# Mutating a minibinder against a bacterial PD-(D/E)XK nuclease domain-containing protein

The target is a bacterial PD-(D/E)XK nuclease domain-containing protein.

Target sequence: MPLTGTQYANLIASYVVHNFGHRGITVYREVYLGKTIIGKNRRLDILILEEQTRVAMGLECKYQDTAGTADEKIPYALADMEQLDMPVCLVYAGKGWSGGILHMLRASPLAAYCEPDGDSLAPSDQTRELDAALAMTFKWWDLVVRGKSPFTIGKKA

Starting binder: SVMDRSVEEVTEDEVDELDAEEALQLLARLMESFDVNGFEIPQEAIDAYRLLVKSEQYDDLKPKQKMFKRNALRALKKSLAKQLQ

Structure prediction before any mutation:
Amino acid sequence: MPLTGTQYANLIASYVVHNFGHRGITVYREVYLGKTIIGKNRRLDILILEEQTRVAMGLECKYQDTAGTADEKIPYALADMEQLDMPVCLVYAGKGWSGGILHMLRASPLAAYCEPDGDSLAPSDQTRELDAALAMTFKWWDLVVRGKSPFTIGKKA
Amino acid sequence: SVMDRSVEEVTEDEVDELDAEEALQLLARLMESFDVNGFEIPQEAIDAYRLLVKSEQYDDLKPKQKMFKRNALRALKKSLAKQLQ
């Protein structure tokens, strides 16, 4: 069954809580941040707050399983997010995006593909773009360096 | 091993010469020896890292990978050098 937009945002929030809740973050849904450049109320689907540093990251969740009108809103969403003075990510999934929009999403540093398994919520190749965005934003360096041997001076030049 | 230098002995000039893989290895070593939560990472490095991760999945991003790596590497190296001061 295809997900609704609300179900997708809930899936992403659940994924973040499940895998990263132990890192001192709190996840909020439907958070207002004032107005956009055209005067509309800006509401984030998800706000993630790291409690000790008070660093926050906003997520907008876009899901389109079949071709639809959400396609047309991606350029505006990315442009609006570029104007925010906080870390942000457009999180997307589904197979309904046009080729032009997919190229835009893939090339944007503000966008991350993420489609967690609804049963396990396990990290996978389908979640690695969001995981990377979170790791760099919240300084989870263990996730950034995973699999790297410690540096040794004097080995390869 | 006994032959390995302490991370405190790494100079700023040595950090400047690191490639991306070596810089990540230095970061891993610093995590063992120092509190790295105070690292300052500029937004351009965060953006470049996110694009680097995506370029590993999508062939159409490869032509820009060198620029993304260079920007991320430069910013990471500046943060590492500052941590070693």

All structures and binding outcomes here are predictions, and none has been measured.

1. What do L24E and I41M do to the starting binder, our first template? The predicted effect is negative. Glu24, in helix 2, adds a salt bridge to target Lys148, which the leucine already touches, while Met41, in a loop, rests on target Trp141 as the isoleucine does. These plausible contacts leave the decline unexplained, and neither mutation is kept.

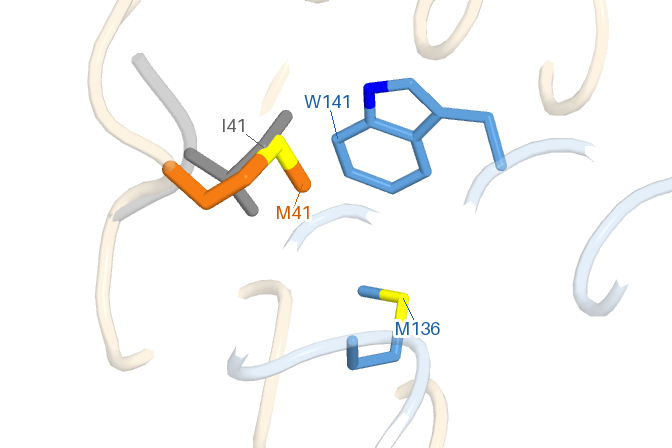
I41M beside target Met136 and Trp141, with the old side chain gray, the new one orange and target residues blue. Throughout, dashed lines are the polar contacts of just the one model drawn; the text follows the consensus of the predictions, so the two can differ.

2. How does R5W, in the binder's opening loop, fare alone? It ranks far better and becomes the template. Arg5 lies against target Ile153, whereas Trp5 meets target Phe151. Elsewhere, binder Glu32 reaches target Trp141 and binder Asp35 forms a salt bridge with target Lys139, although binder Arg50 leaves target Leu110. The gain may come from aromatic packing, these wider adjustments, or both.

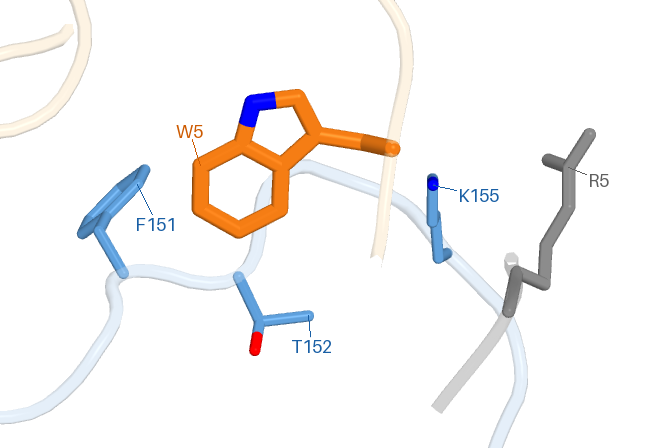
R5W with the binders overlaid, near target Phe151, Thr152 and Lys155.

3. What if E21L and E32L replace two acids in helix 2? The design is far less likely to bind, by the model. In the template, Glu21 pairs with target Arg128 and Glu32 leans on target Trp141. The variant docks differently, with Leu21 on target His103 and Met104, and Leu32 on target Tyr76, Ala79 and Asp80. The added hydrophobic surface may favor a competing placement. The template stays.

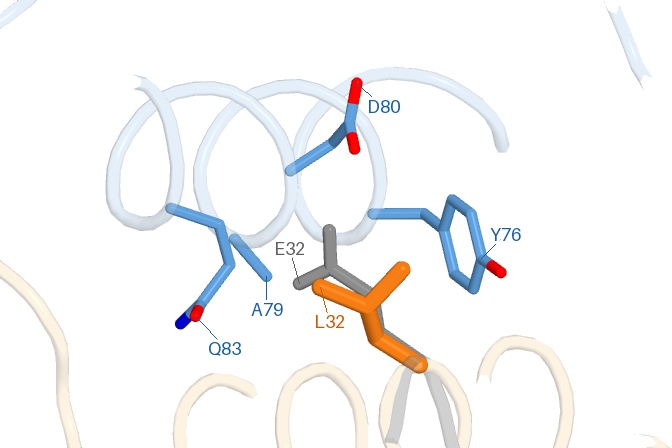
E32L with the binders overlaid, near target Tyr76, Ala79 and Asp80.

4. Where do the loop mutations W5Q and I41V leave the design? It ranks far worse, and both are dropped. Trp5 and Ile41 cover target Phe151 and Trp141, respectively, in the template, but the variant cannot be placed reliably. Smaller side chains may cover those rings less well, though there are no dependable new contacts to check this against.

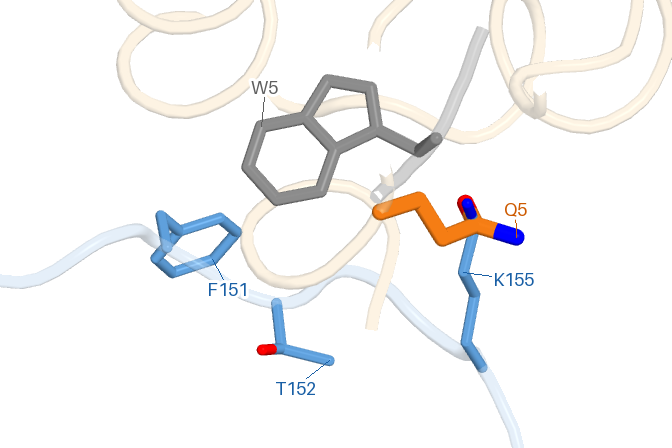
W5Q with the binders overlaid, near target Phe151, Thr152 and Lys155.

5. What comes of Y58N, in a loop, together with D60E, in helix 4? The pair outperforms the template in silico and is carried forward. Asn58 keeps the tyrosine's hydrogen bond to target Glu129 and adds one to target Arg106. Glu60 still bonds to target His103, and its longer side chain also forms a salt bridge with that arginine. This polar network plausibly outweighs the lost bridge between binder Glu56 and target Arg128, though neither mutation can be credited alone.

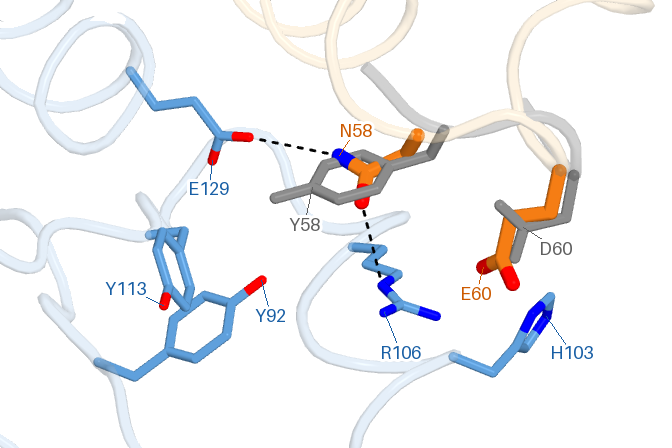
Y58N and D60E among target His103, Arg106 and Glu129.

6. Does L18V, which shortens a loop side chain by one carbon, matter? Its predicted effect is strongly negative, so the leucine stays. Binder Leu18 sits against target Phe151, while the valine variant has no trustworthy docking arrangement. Valine may lack the reach, or its branching near the backbone may disturb the loop.

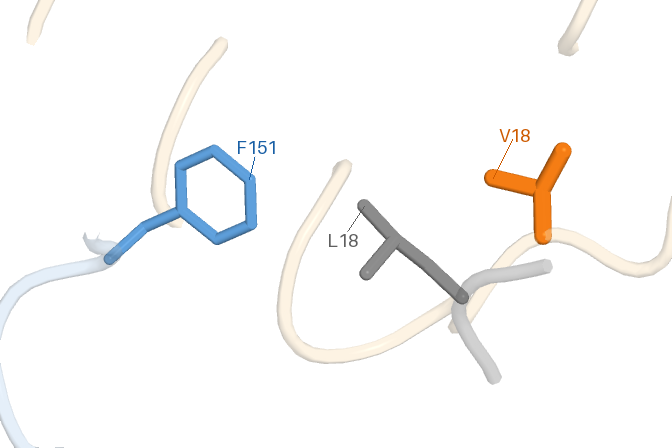
L18V with the binders overlaid, near target Phe151.

7. How does helix 3 take L51F and K54T? The variant underperforms by a wide margin in silico and is set aside. Leu51 fits against target Ala107 and Pro109, but Phe51 finds no lasting partner. Lys54 hydrogen-bonds to the backbone of target Leu105, Arg106, Ser108 and Ala111, whereas Thr54 only touches target Glu129. Threonine is probably too short to replace an amine reaching among backbone carbonyls, although either mutation could contribute.

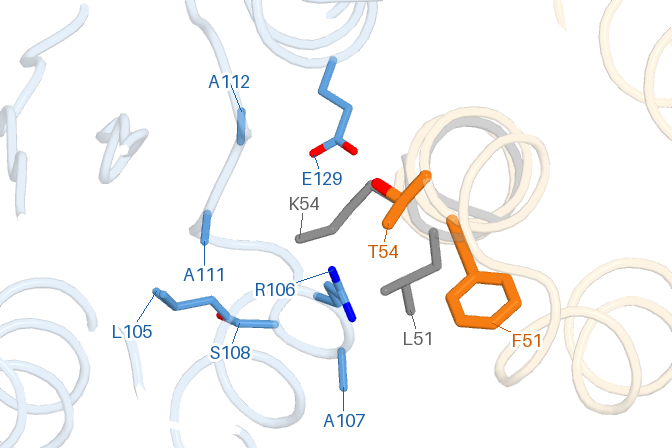
K54T and L51F near target Leu105, Arg106, Ala107, Ser108, Ala111 and Glu129.

8. What happens when A28D puts a charge into helix 2? The design ranks worse, and the template is unchanged. Ala28 nestles against target Val144, and Asp28 touches target Val145 as well. Extra contact need not help: a carboxylate beside two valines probably gives up water without gaining a polar partner.

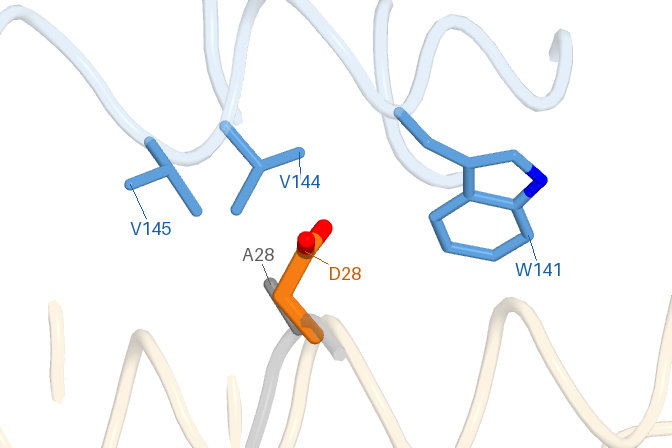
A28D beside target Trp141, Val144 and Val145.

9. What should we expect from E9D, in the opening loop, with Q57G, in helix 3? Binding becomes less likely, by the model, and neither is retained. Asp9 grazes target Ile153, where Glu9 has no regular contact. Gly57 merely brushes target Arg128 and forfeits the glutamine's hydrogen bond to the backbone of target Asp125. Binder Glu21 also loses its bridge to target Arg128. Lost polar contacts and a floppier helix are both possible causes.

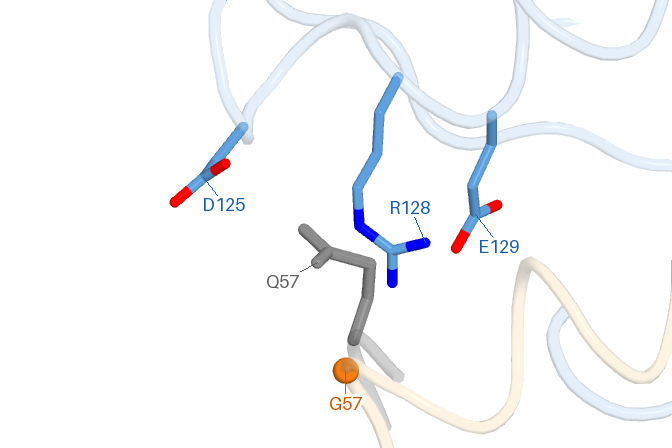
Q57G near target Asp125, Arg128 and Glu129.

10. How do E21I and M31G, both in helix 2, compare with the template? They rank far worse and are discarded. Glu21 normally pairs with target Arg128, and Met31 lies across target Met136 and Trp141. The variant's placement is too uncertain to read, but isoleucine cannot form that salt bridge and glycine has no side chain to pack, so either loss could matter.

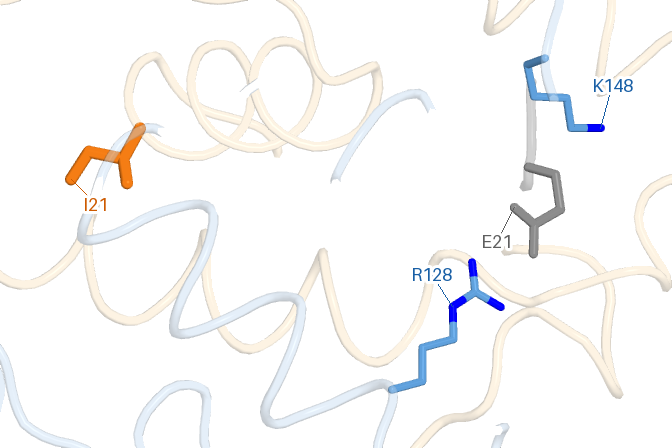
E21I with the binders overlaid, near target Arg128 and Lys148.

11. Which way do D35H, in helix 2, and L61Y, in helix 4, move the prediction? The design ranks about the same, so the template stands. His35 stays against target Lys139 and Trp141 but lacks the aspartate's salt bridge and hydrogen bond. Leu61 only skims target Arg106 and Ala107, while Tyr61 settles onto both and bonds to target His103, which loses its bond to binder Glu60. Gains and losses may cancel.

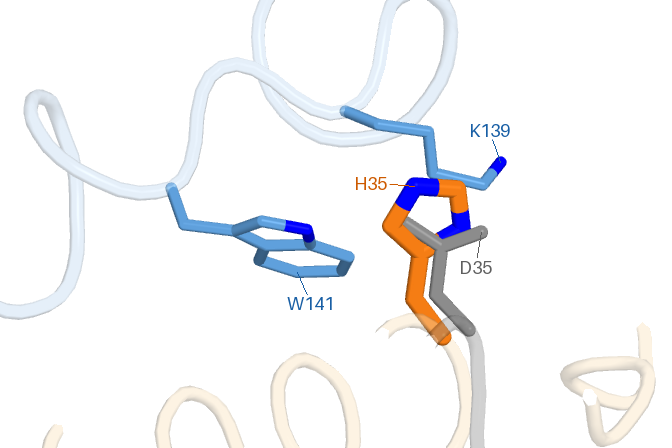
D35H beside target Lys139 and Trp141.

12. What follows if I41K and L51T make a loop position and a helix 3 position polar? The predicted effect is heavily negative, and both are left behind. Ile41 contacts target Trp141, and Leu51 target Ala107 and Pro109, but no convincing complex emerges for their replacements. These patches presumably prefer nonpolar partners, though the two effects cannot be separated.

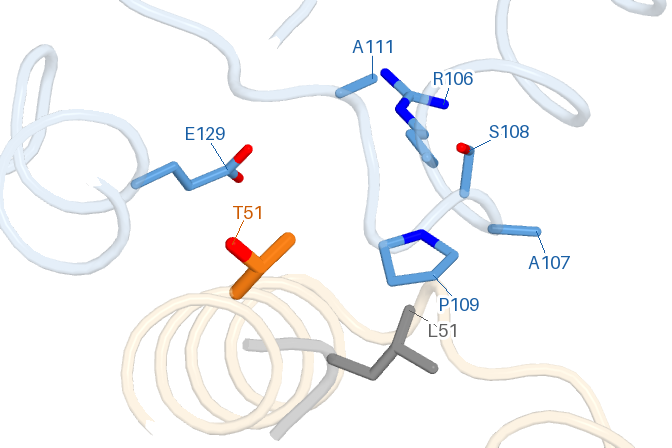
L51T with the binders overlaid, near target Ala107, Ser108 and Pro109.

13. And what of W5K, in the opening loop, with E56V, in helix 3? This design is more likely to bind, by the model, and becomes the template. Trp5, by now hydrogen-bonded to the backbone of target Phe151, gives way to a lysine with no persistent contact. Val56, like Glu56, hardly reaches target Arg128. New packing appears elsewhere: binder Glu32, Val53 and Gln57 meet target Val145, Glu129 and Asp125, respectively. The benefit may therefore be indirect, and the tryptophan appears dispensable in this setting.

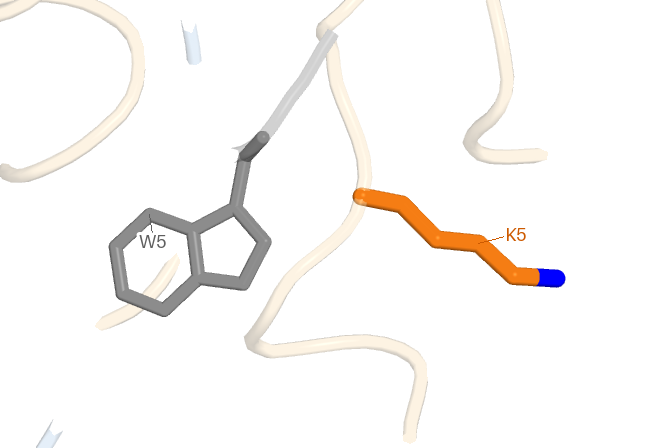
W5K with the binders overlaid and no target residue close enough to draw.

14. What results from D4E, in the opening loop, and E32A, in helix 2? The pair greatly underperforms in silico and is not adopted. Asp4 has a glancing contact with target Pro150, and Glu4 holds none. Glu32 rests on target Trp141 and Val145, but the binder relocates, putting Ala32 against target Tyr76 and Ala79. The echo of trial 3 suggests that Glu32 helps select the site, though it is never mutated alone.

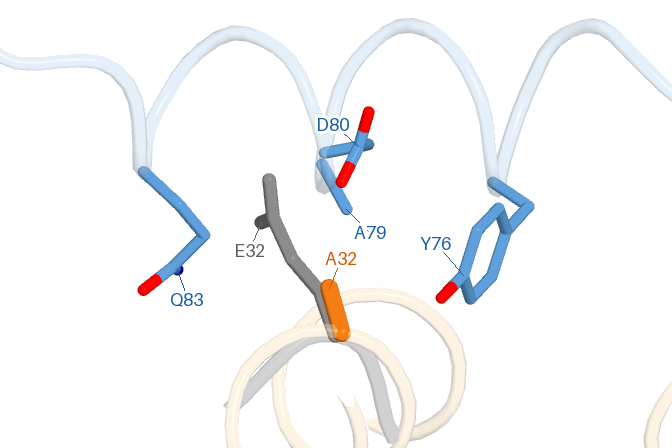
E32A with the binders overlaid, near target Tyr76, Ala79 and Asp80.

15. How does Y49K, in helix 3, combine with N58Y, which restores the loop's tyrosine? The result ranks far worse, leaving the template in place. The binder shifts, and Lys49 just grazes target Val144, whereas Tyr49 covers target Met136. Tyr58 keeps the hydrogen bond to target Glu129 but lacks the asparagine's bond to target Arg106. Lost hydrophobic packing and a thinner polar network may both contribute.

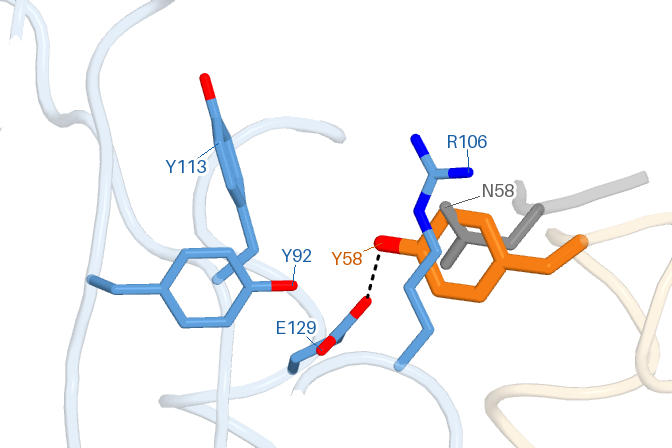
N58Y near target Tyr92, Arg106, Tyr113 and Glu129.

The best design overall comes from trial 13. It differs from the start by R5K, E56V, Y58N and D60E, ranks far better, and has a confidently predicted interface.

Final binder: SVMDKSVEEVTEDEVDELDAEEALQLLARLMESFDVNGFEIPQEAIDAYRLLVKSVQNDELKPKQKMFKRNALRALKKSLAKQLQ

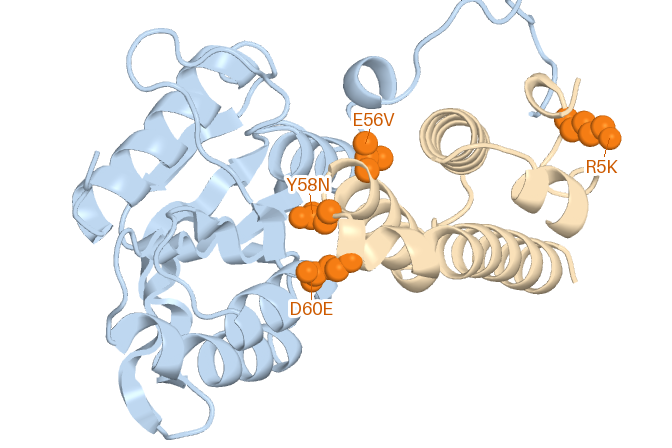
The final complex, with the target pale blue, the binder pale orange and side chains that differ from the start as orange spheres.

What, then, does this target want? The predictions favor nonpolar cover for target Met136, Trp141 and Val144, supplied by the binder's small Ala28 and larger Met31, Ile41, Ile46 and Tyr49, with binder Leu51 on target Ala107 and Pro109. They also favor well-placed polar groups: binder Lys54 reaching the target backbone around Arg106, binder Gln57 bonding to target Asp125, and binder Asn58 and Glu60 engaging target Arg106. The binder's acids Glu21 and Asp35 face target Arg128 and Lys139, while its Glu32 lies on target Trp141. Much of this is inferred from paired mutations.

The clearest things to avoid, by the model, are aspartate at binder position 28 and valine at 18, even though Leu18 lies outside the final interface. The paired trials also argue against putting charges on hydrophobic patches, shortening binder Lys54, placing glycine in the contacting helices, and making binder Glu21 or Glu32 nonpolar.